# A nanobody against an RNA-binding protein

The target is an RNA-binding protein, possibly a single domain of it: MELVIKDRLYIPALLPKEGNFRQFNTKKEILRKIEITSEERECVGLKENQETKRIEWDTEKEVPLLIEFTSEEMNYLKQSFEKISDEQLPDDMWTVVEKIYNAIQDGKTE

The starting binder is a nanobody: QVQLQESGGGLVQAGGSLRLSCAASGGNISYIPVGWFRQAPGKEREFVAASGWLEGTTYYADSVRGRFTISRDNAKNTVYLEMNSLKPEDTAVYYCAALLGPGGDLGDPNAYNFWGQGTQVTVSS

This is the structural model for those sequences.
Amino acid sequence: MELVIKDRLYIPALLPKEGNFRQFNTKKEILRKIEITSEERECVGLKENQETKRIEWDTEKEVPLLIEFTSEEMNYLKQSFEKISDEQLPDDMWTVVEKIYNAIQDGKTE
Amino acid sequence: QVQLQESGGGLVQAGGSLRLSCAASGGNISYIPVGWFRQAPGKEREFVAASGWLEGTTYYADSVRGRFTISRDNAKNTVYLEMNSLKPEDTAVYYCAALLGPGGDLGDPNAYNFWGQGTQVTVSS
């Protein structure tokens, strides 16, 4: 599955705060896998602009993250998105949910 | 759905201090911006402070810079506003708000998706 910086900024907010010990460990591993590294931040100029109060980066310099989720991690993501399916969220956020959900259904990642 | 609840407001004399809390339930605010806004009677809601996307990044309105400090306790799913050297002009209802996506101006109340119900802060002269 390929994730861009925008996806990786949105995903943590879509995951439940609570869960059992297995769900906690699964969530922790997902968050580790999608973490935006210091090297990536430098490459794309990821920063928060004090004047505009916006998070900014150069999308032309970013390289999509090729990531392999386990079957357990994919099930956790799917279940997390199903739990919020009735919530009112920005369309831009639903676009990220749809992208990941479709990638899970296509079976292109483990 | 994320629900926000402010607490810690009250009556304090000028020069005093208060700490406001914004506790979240029904969702995790550890990874999203949280902002503080205030509204005095007859005025529009104005920006006070925000905790941004990147760890350690904070924003302050000029009127509170150096006096107010925003912080997080992610284990408690809570954001704080420590208010020092309070002035009568700081009297307002204080609201916390959370933003779900990276496209917004953190100083614009219309960018925020979830709002608390507010806590009254009154600073007597």
């Amino acid at each position: 599955m390929e994730l861009v910086i925008k996806d990786r900024l949105y995903i943590p907010a879509l995951l439940p705060k609570e869960g059992n010990f297995r769900q906690f460990n699964t969530k922790k591993e997902i968050l580790r896998k999608i973490e935006i590294t210091s090297e990536e931040r430098e490459c794309v100029g990821l920063k928060e602009n004090q004047e505009t109060k916006r998070i900014e980066w150069d999308t032309e310099k970013e390289v999509p993250l090729l990531i392999e989720f386990t079957s357990e991690e994919m099930n956790y993501l799917k279940q997390s998105f199903e739990k919020i399916s009735d919530e009112q969220l920005p369309d831009d956020m639903w676009t990220v949910v749809e992208k990941i959900y479709n990638a899970i259904q296509d079976g292109k990642t483990e | 759905q994320v629900q926000l609840q402010e607490s810690g407001g009250g009556l304090v004399q000028a020069g005093g201090s208060l700490r406001l809390s914004c506790a979240a339930s029904g969702g995790n605010i550890s990874y999203i911006p949280v902002g503080w806004f205030r509204q005095a009677p007859g005025k529009e809601r104005e920006f006070v402070a925000a905790s941004g996307w990147l760890e350690g990044t904070t924003y302050y309105a000029d009127s509170v810079r150096g006096r107010f400090t925003i912080s997080r306790d992610n284990a408690k799913n809570t954001v704080y506003l420590e208010m020092n050297s309070l002035k009568p002009e700081d009297t307002a209802v204080y609201y916390c708000a959370a933003l779900l996506g990276p496209g917004g101006d953190l100083g614009d109340p219309n960018a925020y998706n979830f709002w608390g119900q507010g806590t009254q802060v009154t600073v007597s002269s």

Every structure and binding outcome here comes from prediction, and nothing has been measured.

## The binder's loops near target R54, K17 and E48

Each candidate is compared with the reference, the best design so far, which is initially the starting nanobody. The first changes G to L at position 104, in CDR3 (numbering is sequential along each chain). Predicted affinity stays about the same. G104 only grazes target K53 and R54, and so does the leucine. A larger hydrophobic side chain generally helps when it has a surface to bury against, and this one appears to find little. The reference keeps G104.

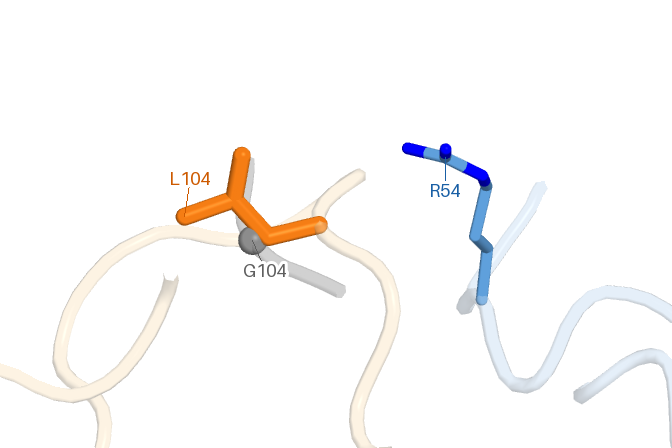
G to L at position 104 near target R54, with the old side chain in gray, the new one in orange and the target in blue. Only one of the repeated predictions is pictured each time, with dashes for its possible hydrogen bonds; the discussion ignores those that don't recur across predictions.

The next candidate changes N to Y at position 28, in CDR1. The predicted binding verdict is unfavorable. Both side chains rest against K17, in a target loop, so the ring brings no new partner. Elsewhere, binder W53 picks up target L9, while binder N77 loses K17. The extra bulk may disturb the fit around this lysine, and N28 stays.

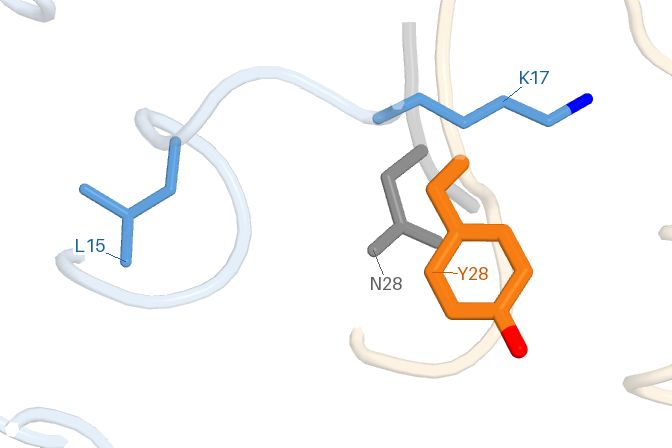
N to Y at position 28, with target L15 and K17.

Consider L to R at position 54, in CDR2. The predicted call is that it greatly reduces binding. In the reference, L54 lies against K47, E48 and I55 on the target's strands, and its backbone hydrogen-bonds to E48. The arginine candidate has no reliable placement on the target, so its contacts cannot be read. Plausibly, a long, charged side chain is a poor substitute next to the hydrophobic I55 and the positive K47. L54 is kept.

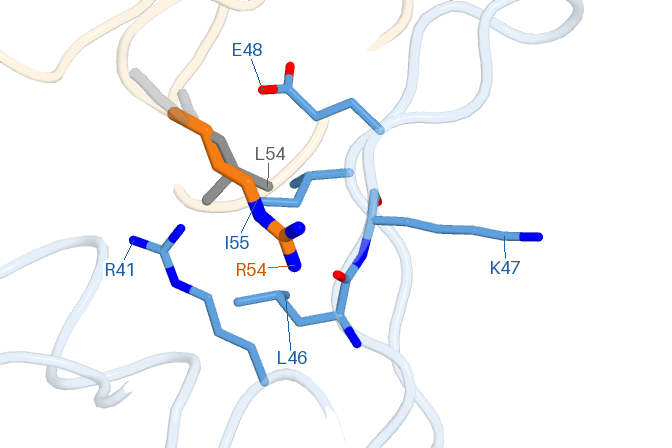
L to R at position 54, laid onto the reference's pose, with target R41, L46, K47, E48 and I55.

With N to W at position 28, the modelled complex forms less readily. Tryptophan keeps the asparagine's contact with target K17 and adds a hydrogen bond to the backbone of target P16, so an added bond does not guarantee a better design. Together with the tyrosine, this suggests that large aromatics suit the site poorly. The reference is unchanged.

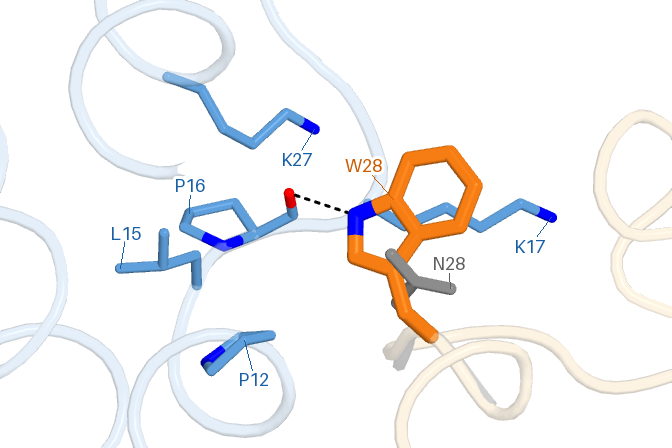
N to W at position 28, with target P12, L15, P16, K17 and K27.

Back in CDR2, a candidate changes T to K at position 57. Predicted affinity goes down sharply. T57 nestles against target E48 and hydrogen-bonds to it, whereas the lysine candidate yields no dependable model of the complex. Lysine might seem a natural partner for glutamate, but binder W53, L54 and Y59 also bond to E48. A short hydroxyl side chain probably fits this crowded network where a long one cannot. T57 remains.

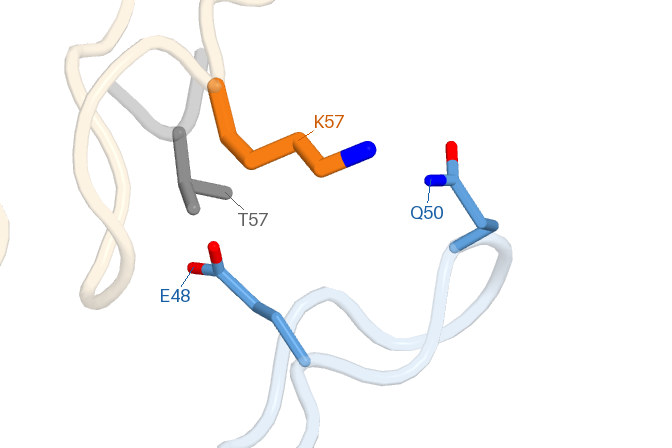
T to K at position 57, with target E48 and Q50.

## CDR3 and CDR1 along the target's helices, loops and strands

For G to P at position 104, the computed verdict on binding is unfavorable. Proline, like glycine, only skims target K53 and R54, and binder W53 gains a contact with R54, so the contacts do not explain the decline. Since leucine is tolerated, a reasonable inference is that proline's ring restricts the backbone in a way this loop accommodates poorly. The replacement is dropped.

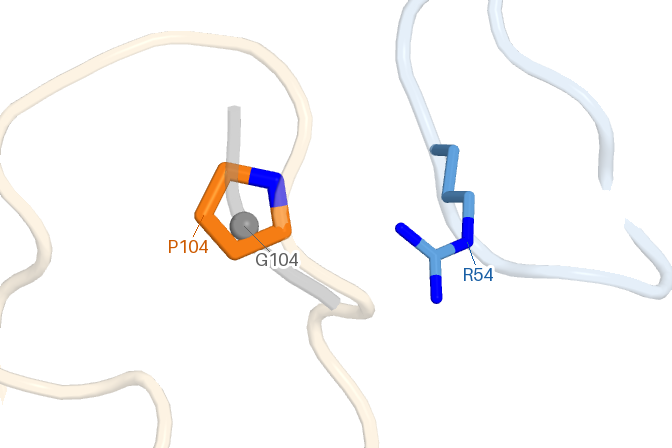
G to P at position 104, with target R54.

Next comes N to D at position 28, and the predicted call is that it enhances binding. Aspartate is nearly the same shape as asparagine and still rests on target K17, but its negative charge now makes salt bridges with K17 and with K27, on a target helix. Binder W53 also gains target L9, though the same happens in the poorer tyrosine candidate. Charge pairing without added bulk is therefore the likelier explanation. This candidate becomes the reference, and D28 is carried forward.

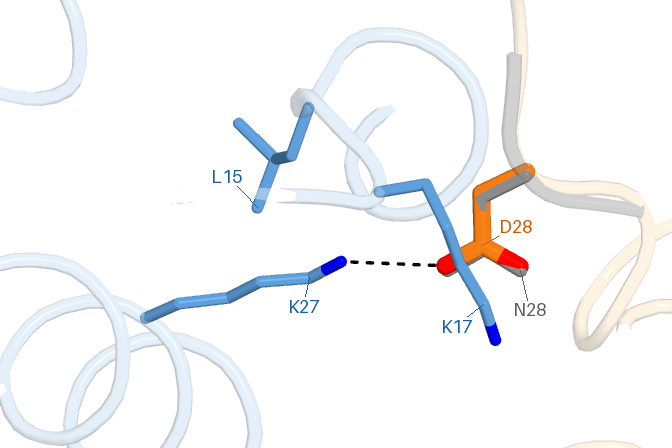
N to D at position 28, with target L15, K17 and K27.

With N to D at position 113, in CDR3, the complex is expected to form about as readily. Either residue has only a glancing contact with P90 in a target loop, and binder L54 loses target K47 at no evident cost. The chemical change is the same as at position 28, but here the charge finds no partner. The reference retains N113.

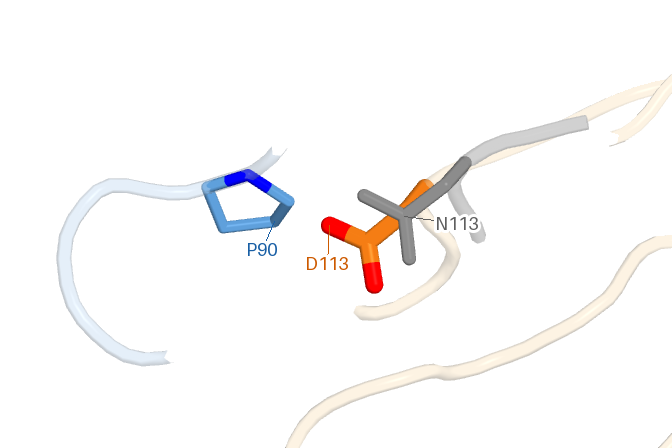
N to D at position 113, with target P90.

Another CDR3 candidate changes P to I at position 102. Predicted affinity goes up. In the reference, proline sits against L9 and Y10 on a target helix. Isoleucine gives up L9, keeps Y10 and reaches target K6, I55 and W57. Its backbone also hydrogen-bonds to Y10, and unlike proline it has an amide hydrogen to offer.

Other contacts shift too: binder Y31 trades target L31 for A13, binder W53 trades target L9 for R54, and binder L100 gains target P90. The improvement probably reflects a branched hydrophobic side chain filling the space between helix and strand, helped by the backbone bond. The new reference carries D28 and I102.

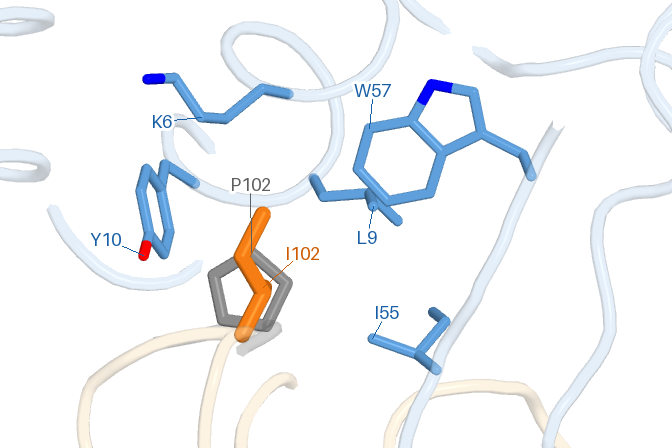
P to I at position 102, with target K6, L9, Y10, I55 and W57.

For L to E at position 106, also in CDR3, the predicted verdict is strongly unfavorable. L106 makes a backbone-to-backbone hydrogen bond with K53 on a target strand and lies against that residue. With glutamate, the binder finds no trustworthy position on the target. Lysine has a long hydrocarbon stem beneath its charged tip, and leucine may be valuable for covering it. Target E48 could also repel an acid here. L106 stays.

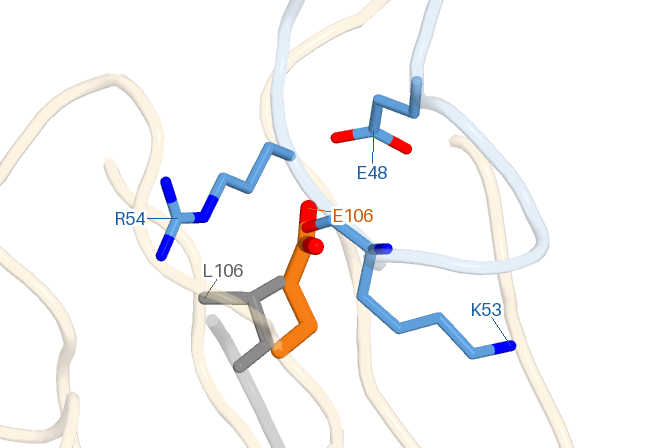
L to E at position 106, with target E48, K53 and R54.

Now take G to R at position 103, in CDR3. The predicted call is that it does little to binding. The glycine's backbone hydrogen bond to target R54 survives. Arginine adds a salt bridge with target D92, and binder D105 gains contact with R54, but the new positive charge also lies close to target K6. Attraction and repulsion may roughly cancel, which is why all the neighbors of a new charge deserve a look. The reference keeps G103.

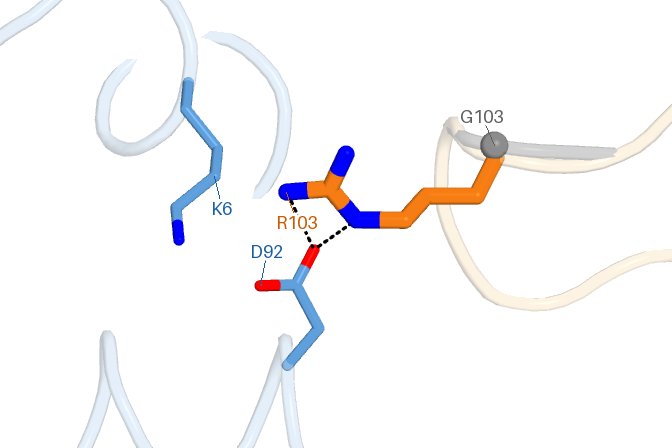
G to R at position 103, with target K6 and D92.

## CDR2 at target E48

With G to R at position 52, the modelled complex forms far less readily. G52 has only marginal contact with target E48, yet the arginine candidate gives no credible bound structure. A residue with little contact can still matter. Glycine may leave the room, or allow the backbone shape, that its neighbors W53 and L54 need to reach the target. G52 is retained.

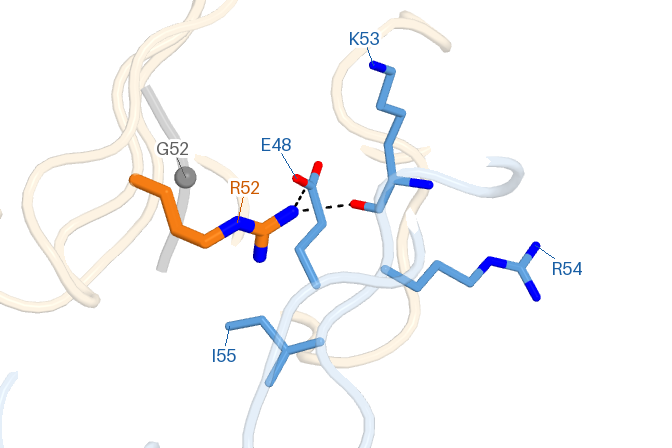
G to R at position 52, with target E48, K53, R54 and I55.

The next replacement is T to S at position 57. Predicted affinity is essentially unchanged. Serine preserves both the hydrogen bond and the close fit with target E48, although binder I102 loses touch with target I55. Read alongside the lysine candidate, this suggests that a small side chain with a hydroxyl is what counts and that threonine's methyl group is dispensable. T57 stays in the reference.

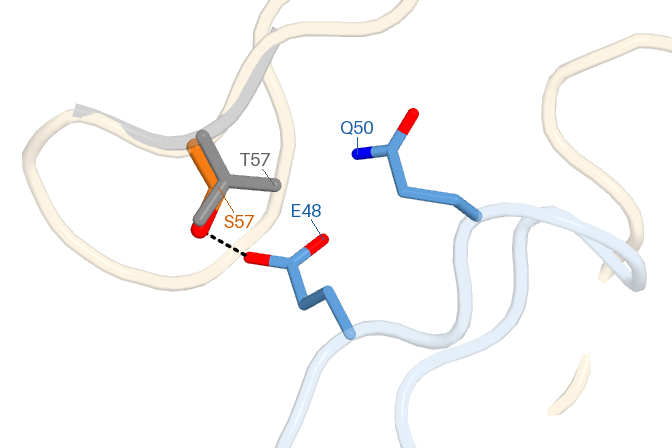
T to S at position 57, with target E48 and Q50.

## CDR3 and CDR1 facing the target's Y10 helix and K53 strand

For I to Y at position 102, the computed binding verdict is unfavorable. Tyrosine still touches target K6, Y10 and W57, but loses I55 and the backbone hydrogen bond to Y10. Binder Q1 gains a hydrogen bond to the backbone of target Q88, which does not make up the difference. The I55 contact also disappears harmlessly in the serine candidate, so the lost bond or the ring's shape is the likelier cause. Proline lacks that bond as well. I102 is kept.

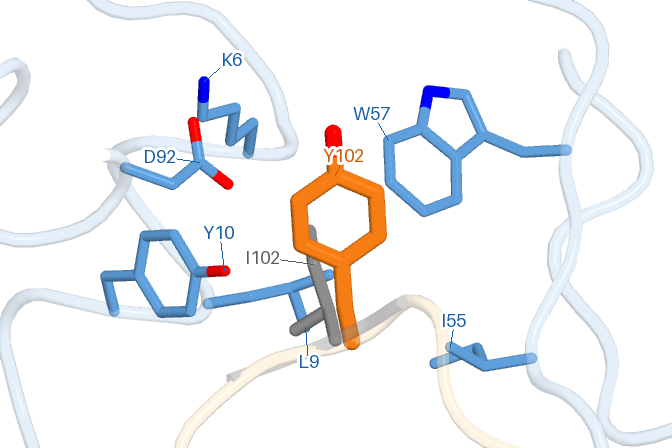
I to Y at position 102, with target K6, L9, Y10, I55, W57 and D92.

Consider Y to F at position 31, in CDR1. The predicted call is that binding hardly changes. Both rings lie on P12 and A13, a small nonpolar patch on a target helix. Phenylalanine is tyrosine without the hydroxyl, so the ring appears to supply the useful contact. The reference retains binder Y31.

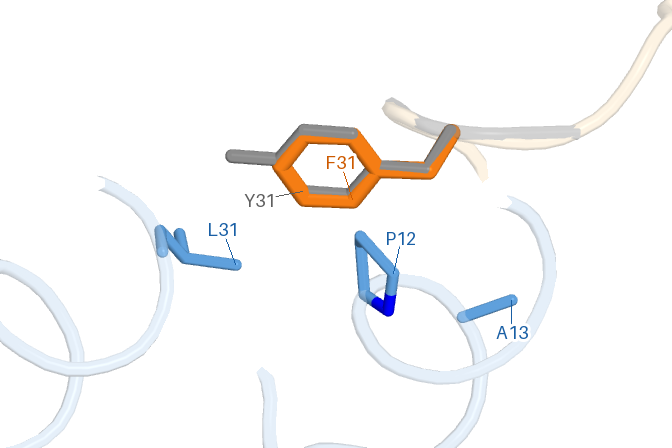
Y to F at position 31, with target P12, A13 and L31.

With G to Y at position 104, the complex is predicted to form about as readily. Even this large ring only brushes target K53 and R54, as glycine does. That agrees with the leucine candidate: there seems to be room here but little to engage, and proline's penalty is unlikely to be a matter of size. G104 remains.

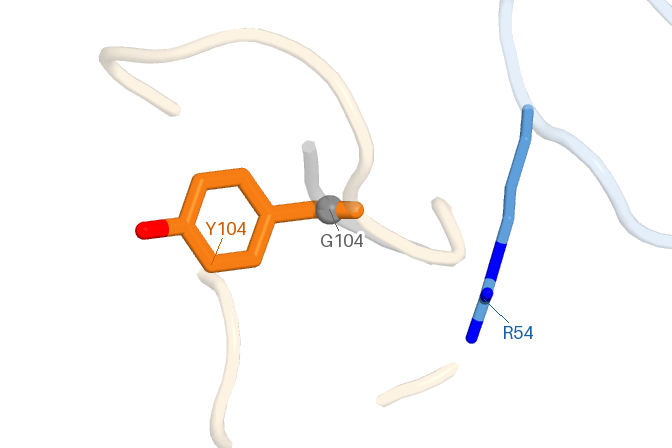
G to Y at position 104, with target R54.

Another candidate changes L to G at position 106. Predicted affinity goes down. The backbone-to-backbone hydrogen bond with target K53 persists, but the side-chain contact is gone. Binder W53 also loses its packing against target E48 and R54 while gaining Y10. The backbone bond alone seems insufficient, and leucine may help to seat the surrounding interface. Glycine is less damaging than glutamate, consistent with an acid carrying a penalty beyond the loss of leucine. L106 stays.

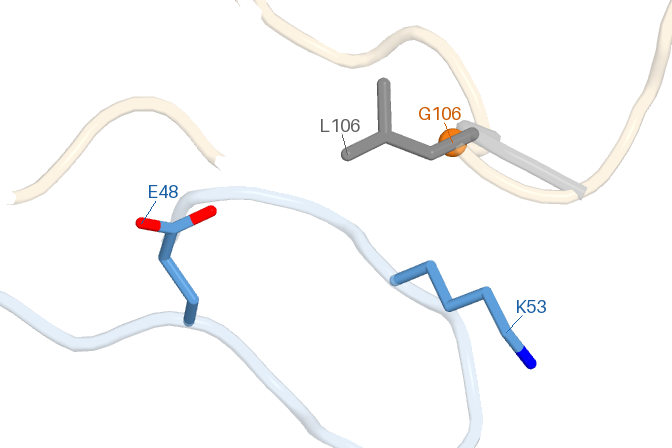
L to G at position 106, with target E48 and K53.

## The interface as a whole

The best design carries N to D at position 28 and P to I at position 102. It is predicted to bind far better than the starting nanobody, and its interface is modelled with confidence.

Its sequence is: QVQLQESGGGLVQAGGSLRLSCAASGGDISYIPVGWFRQAPGKEREFVAASGWLEGTTYYADSVRGRFTISRDNAKNTVYLEMNSLKPEDTAVYYCAALLGIGGDLGDPNAYNFWGQGTQVTVSS

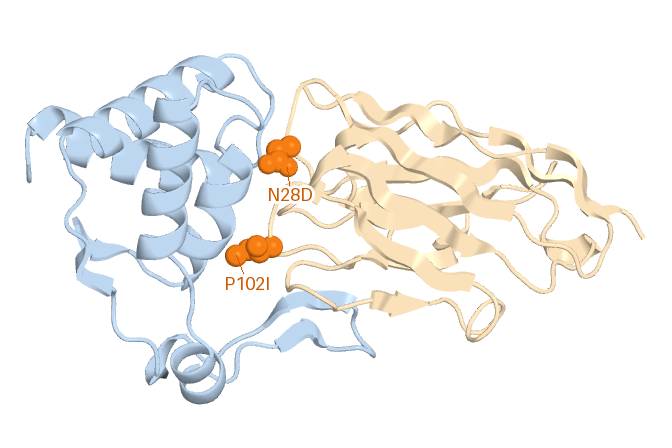
The whole final complex, with the target in pale blue, the binder in pale orange and the side chains that differ from the start as orange spheres.

In CDR1, the predictions favor a small acid at position 28, paired with target K17 and K27, and either Y or F at position 31, over target P12 and A13. Binder S30, N74 and N77 also contact K17, though their importance is untested.

In CDR2, they favor preserving the network around target E48: glycine at 52, leucine at 54 and a small hydroxyl side chain at 57. Binder W53 and Y59 belong to this network but are not varied.

In CDR3, they favor isoleucine at 102, among target K6, Y10, I55 and W57, and leucine at 106, against target K53. Backbone hydrogen bonds from binder positions 102, 103 and 106 complete this contact. The replacements tried at 103 and 113, and L or Y at 104, offer no clear predicted gain.

The predictions argue against large aromatics at 28, tyrosine at 102, proline at 104 and glycine at 106. They argue most strongly against arginine at 52 or 54, lysine at 57 and glutamate at 106, where a nearby opposite charge on the target does not appear to compensate for disturbing a close fit.